Reshaping a minibinder against TusB

A lone tryptophan lies next to the C-terminus of TusB, a sulfurtransferase complex subunit from Thaumasiovibrio. It ends an edge of the binding site that runs along a strand, beside a helix bearing methionine, phenylalanine and valine. An 83-residue minibinder was varied against this surface, and each mutant was compared with the current lead. All structures and binding effects described here were predicted, and none was measured.

Target sequence: MLHILTSSPFSSRHLETCLRYSSHEDEIILLQDAVLAALNHSESAAMLAAFKGKVYCLKEDAEARGVLDKLTQSVEIADMARFVCLTSEHSQQINWQ

Starting binder: SNEEEKFLKNPAFLFNLSEEDRKEYHKILLDVYEEGKKLGAEDRKEARKMLKEAKKEMAKRFPKNKGFIFFMFSIFFSPILRR

The two are predicted to dock like this:
């Protein structure tokens, strides 16, 4: 399953809920304001680093927010083409809004 | 609890597409994004019009996934229409 997060960890607890209902075979992608969850030295970044599945961060959204070079090393940077592929590689997607 | 209610409100959007439909989905979205980026660099108003029309046409092609198609295009709008 692909978990899609779009909201900031400062405005919602969707990341915590997502991690509670995810398994190690699931993957997470951070879009829009959710890229802020991957900020290095943040509480949310520590939660993401503890997740056993892969975590992606959209390059375009991190660039737009000026944080691309400030992200924790445990997340993989995915461009828009990779994001489209991820949505077609999983049989199920959940958008946490 | 409130967290369980939020999880239940975010159901899975897609069932398995056929192999042929997945390939078409992938190609259409990538082609639209690439064309939107090119057009947006020159004329943001025309890029917005193209994206809105492409969204409408793709929702017709994949009617069972219309909500997810709208979501994908919402992700495309920001990077294409920013400078």

In the starting model, the binder's second helix lay against the target helix spanning M80 to S88. Its fourth helix met the same helix and reached target I4, T6 and L31, while binder F7 and F13 rested on target W96 and N95.

The first mutant combined L29→Y and F68→N and was predicted to bind far worse. In the lead, L29 touched target V84, and F68 lay against target I4, T87 and Q93. The mutant could not be placed reliably, so its contacts were unknown. Replacing a large nonpolar ring with a small amide may have cost packing, but crowding by the tyrosine could also have contributed.

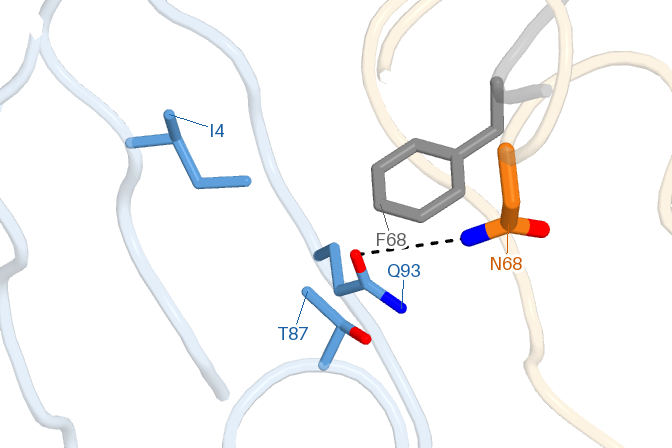
F68→N near target I4, T87 and Q93, with the old side chain in gray, the new one in orange and target residues in blue. Here and below, any dashes link polar atoms that lie close in one sampled model; the discussion ignores those that don't recur across predictions.

F7→Y, in the first helix, was predicted to be neutral. The phenylalanine had rested on target W96, whereas the tyrosine only grazed Q97. That pairing of aromatic rings was apparently dispensable.

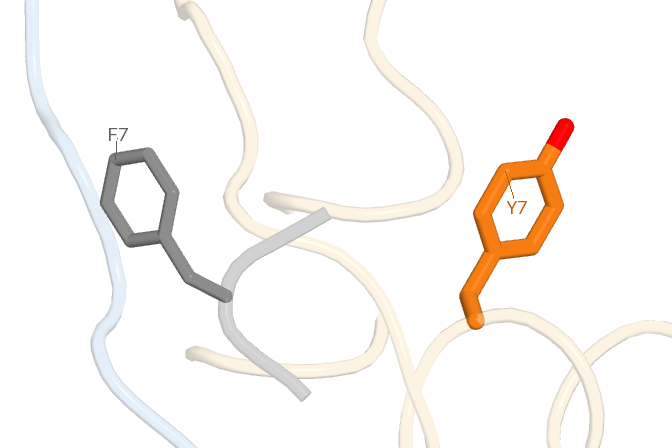
F7→Y, with the old binder overlaid on the new pose and no target residue near enough to show.

With L14→Y and I75→L, predicted binding was weaker. On the binder's strand, Y14 settled against target Q92, which leucine had only brushed. In the fourth helix, L75 retained target L31, Q32 and F83 but lost M80. Leucine branches farther from the backbone than isoleucine and may have fitted less well, although the mutations were not tested separately.

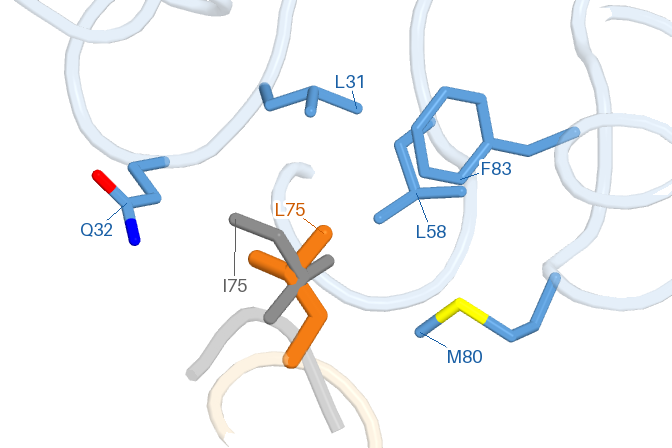
I75→L among target L31, Q32, L58, M80 and F83.

The pair Y33→L and F71→I came out far behind in the prediction. Position 33 still touched target M80. F71, however, had spanned target I4, T6, L31 and N95, and isoleucine reached only N95. New backbone hydrogen bonds to target Q97 came with lost packing elsewhere. The shorter side chain probably left a largely nonpolar recess unfilled.

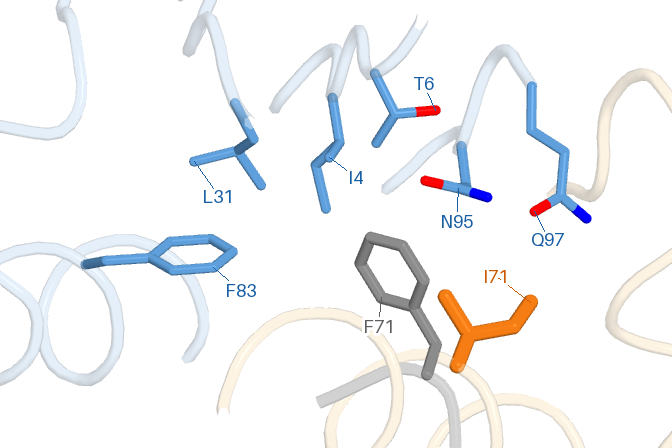
F71→I with target I4, T6, L31, F83, N95 and Q97.

F15→M with N16→K left the modelled interaction essentially unchanged. Both original strand residues had merely skimmed target S91, and neither replacement made a lasting contact, so there was little to lose.

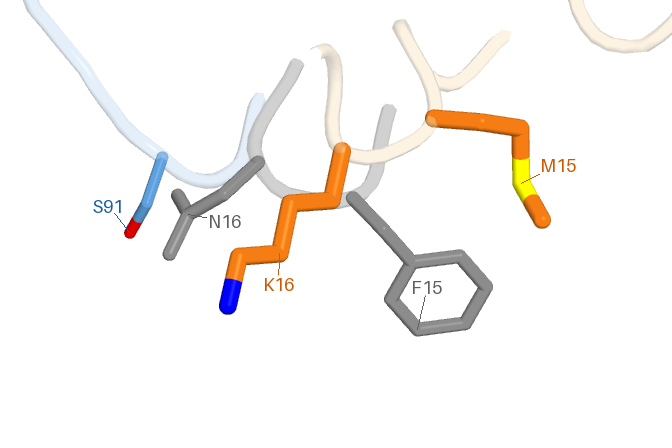
F15→M and N16→K beside target S91.

H26→Y with F71→L was predicted to be strongly deleterious. Y26 kept target V84 but gave up C85, and the binder shifted. Like isoleucine before it, L71 held target N95 while losing I4, T6 and L31. Both mutants carried a second change, but their shared loss suggested that position 71 needed the reach and flat face of phenylalanine.

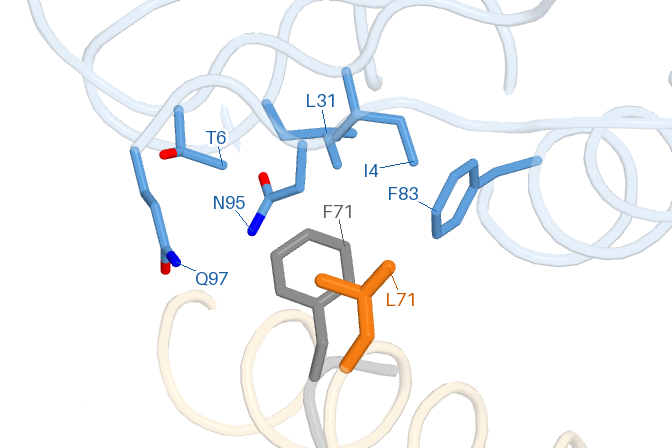
F71→L with target I4, T6, L31, F83, N95 and Q97.

The mutant carrying F13→Y and Y33→F was predicted to bind worse. F13 had packed against target N95, whereas tyrosine made only glancing contact with Q93 and N95. Position 33 stayed on target M80 without its hydroxyl, and binder L14 gained target Q92. These modest changes did not reveal which mutation was responsible.

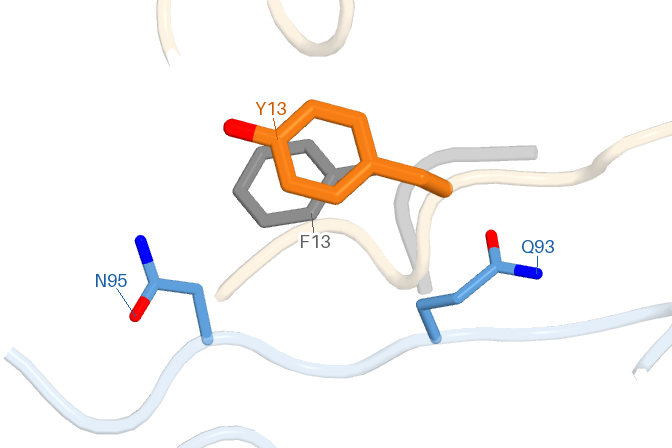
F13→Y beside target Q93 and N95.

A12→T and L29→W together weakened the modelled interaction. Threonine brushed target Q92 and Q93, where alanine had made no lasting contact. Tryptophan remained on target V84, but the binder moved, gaining some contacts while losing F13's packing on target N95 and Y25's hydrogen bond to target T87. The bulky indole may have displaced the helix, consistent with the earlier mutant that had tyrosine at 29.

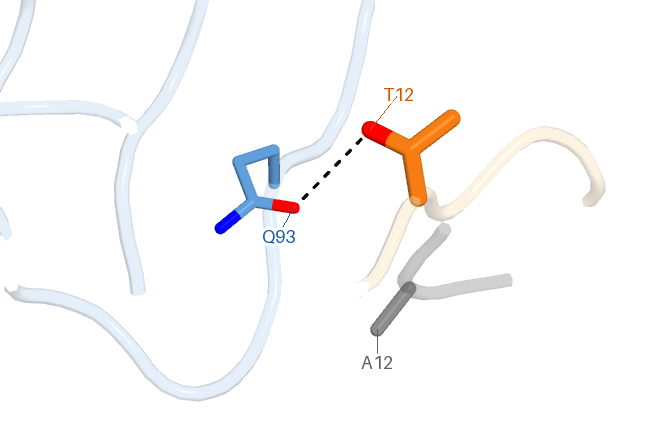
A12→T near target Q93, with the old binder overlaid on the new pose.

A12→Y alone was neutral in the prediction. The ring reached target I94, which alanine had not, showing that an added contact need not bring a predicted gain.

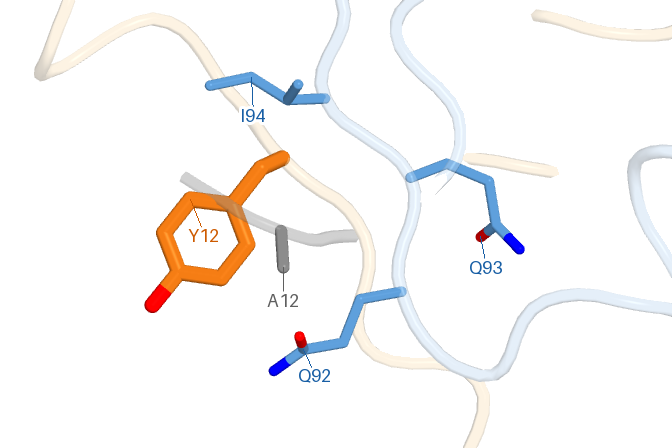
A12→Y beside target Q92, Q93 and I94.

H26→K was predicted to be beneficial. Histidine had lain against target V84 and C85, while lysine lay against C85 and S88. Its flexible chain may have followed the helix surface better than a ring, with the charged tip able to stay in water. No salt bridge appeared to explain the gain. This mutant became the current lead, and K26 was carried forward.

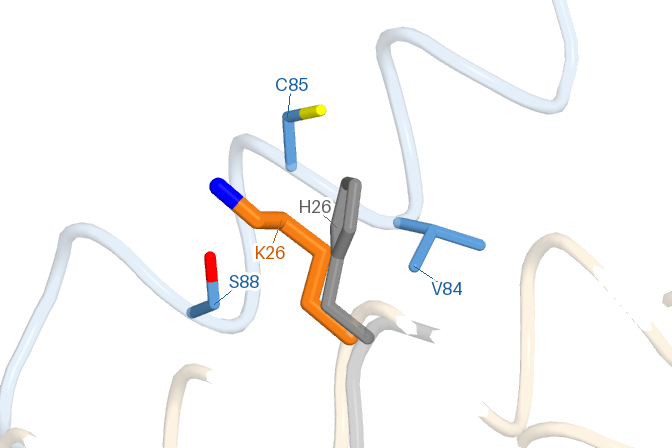
H26→K beside target V84, C85 and S88.

Adding L30→W and Y33→F made predicted binding much weaker. L30 had touched target A81 and V84, but tryptophan kept only A81, and binder M72 also lost V84. F33 remained on target M80. The indole may have been too large to fit between the helices, though Y33→F had now appeared in two weaker mutants and could have shared the blame.

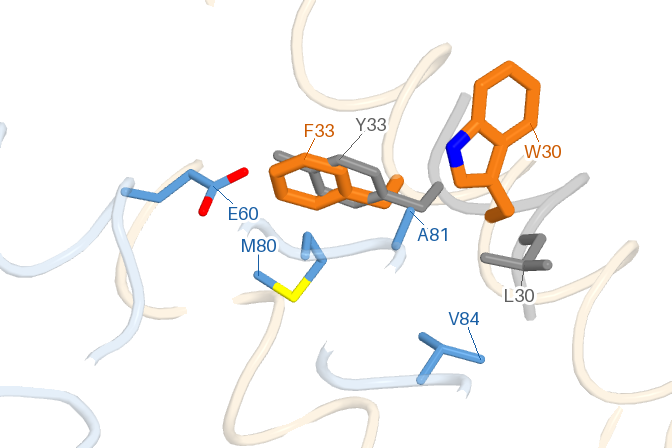
L30→W and Y33→F with target E60, M80, A81 and V84.

E3→D with F13→L was predicted to bind about as well as the lead. Aspartate formed hydrogen bonds to target H14 and T17, where glutamate had only grazed T17. Leucine gave up the packing of F13 on target Q93 and N95, retaining a faint touch on Q93. The effects may have cancelled, or both may have been small.

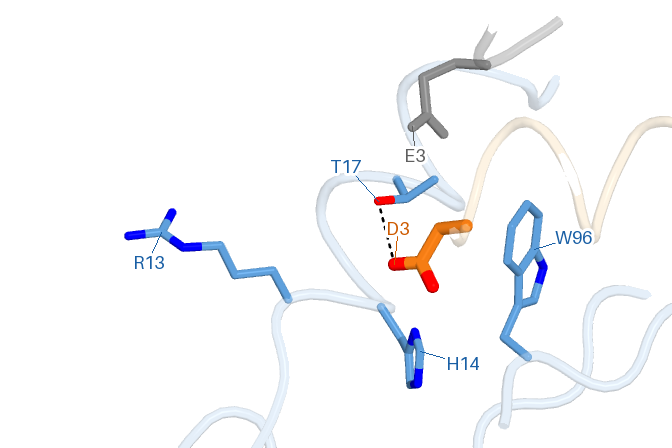
E3→D near target R13, H14, T17 and W96, with the old binder overlaid on the new pose.

F7→A with L30→F also made no clear difference to predicted binding. In the current lead, F7 touched target Y21, I94 and W96, and alanine kept only W96. F30 preserved target A81 and V84 and added C85. Position 30 thus seemed able to accept a ring smaller than tryptophan's.

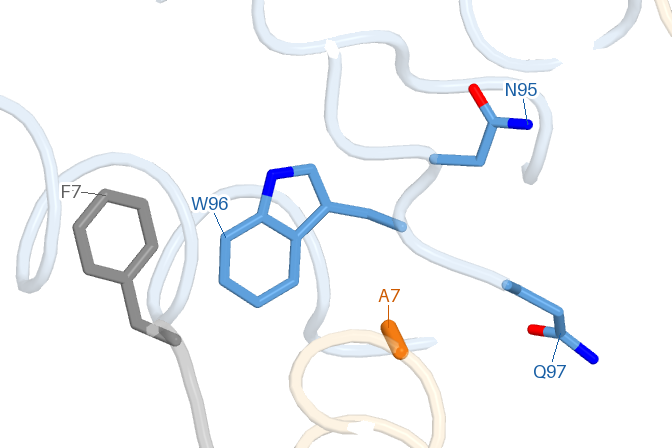
F7→A near target N95, W96 and Q97, with the old binder overlaid on the new pose.

The loop mutation P11→G was predicted to be neutral. Proline had no lasting target contact, while glycine formed a backbone hydrogen bond with the backbone of target N95. The cost of ordering a more flexible loop may have offset that bond.

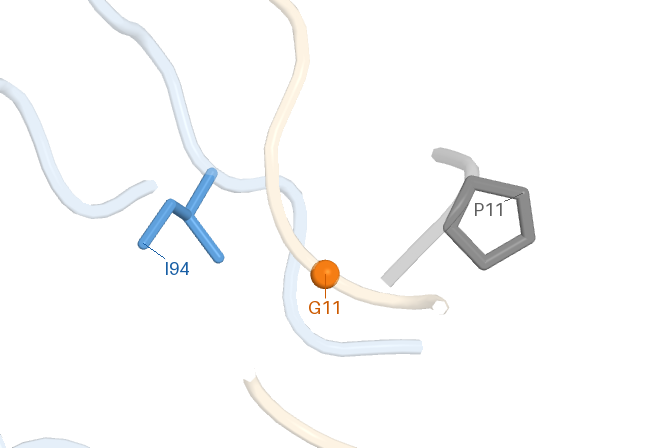
P11→G near target I94, with the old binder overlaid on the new pose.

E3→V came out level in the prediction. It exchanged a marginal contact with target T17 for one with M1, as might be expected at the fringe of an interface.

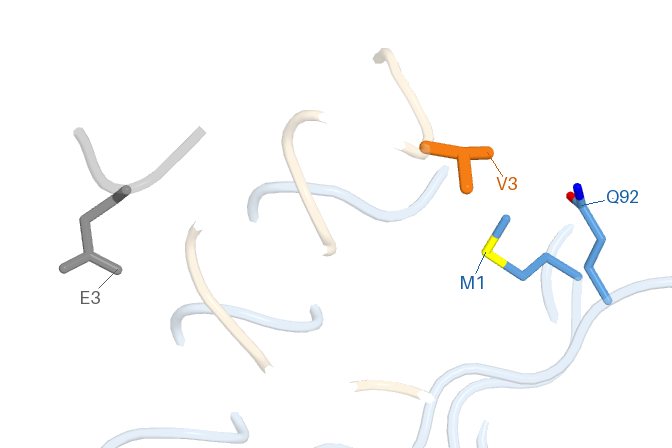
E3→V near target M1 and Q92, with the old binder overlaid on the new pose.

The combination of Y25→A and R83→E was predicted to bind better. Y25 had hydrogen-bonded to target T87 and packed on T87 and S88, all of which alanine gave up. Position 83 had no lasting target contact with either charge. Some packing was lost elsewhere, but binder F13 and F15 gained backbone-to-backbone hydrogen bonds with target N95 and Q93, and L8 gained a backbone hydrogen bond to Q97. Removing the tyrosine may have let the two strands close together, although the charge reversal could also have helped. Both mutations were kept.

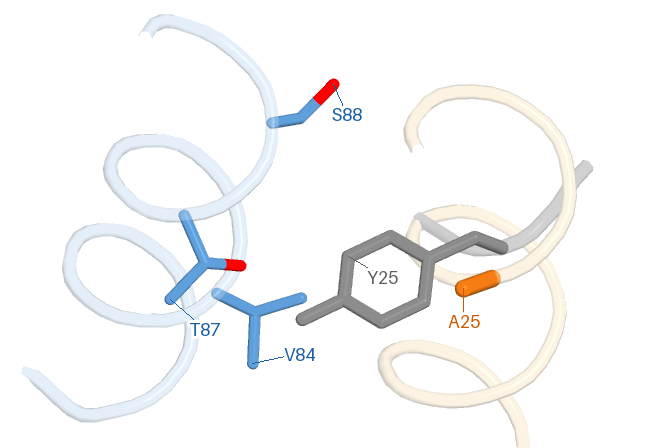
Y25→A beside target V84, T87 and S88.

This design, carrying Y25→A, H26→K and R83→E, was the best overall. It had a confidently modelled interface and was predicted to bind far better than the starting binder.

Final binder: SNEEEKFLKNPAFLFNLSEEDRKEAKKILLDVYEEGKKLGAEDRKEARKMLKEAKKEMAKRFPKNKGFIFFMFSIFFSPILRE

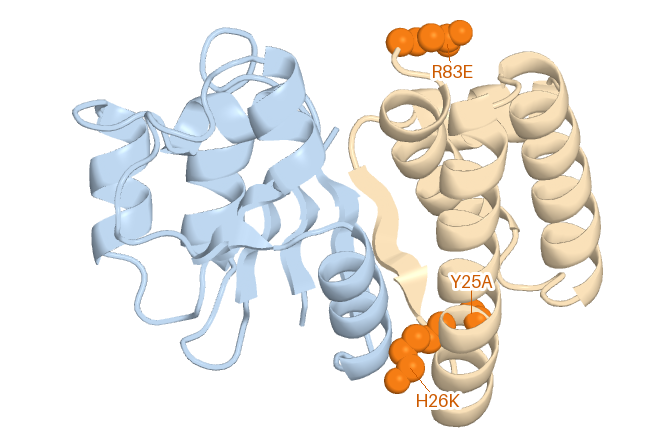
The final complex, with the target in pale blue, the binder in pale orange and the side chains changed from the start as orange spheres.

The predictions favored a nonpolar core bordered by paired strands. On the fourth helix, they favored phenylalanine at binder 71 against target I4, T6 and L31 and, less certainly, isoleucine at 75 and phenylalanine at 68, with M72 and F76 covering the target helix. On the second helix, the favored residues were leucine at 29 and leucine or phenylalanine at 30 against target V84, tyrosine at 33 over M80, and lysine at 26 along C85 and S88. Alanine at 25, tested only with glutamate at 83, accompanied backbone pairing with target Q93 and N95. Shorter aliphatic residues at 71, tyrosine or tryptophan at 29, and tryptophan at 30 were the choices to avoid, though each was seen only in a double mutant. Extra contacts at the fringe brought little predicted benefit.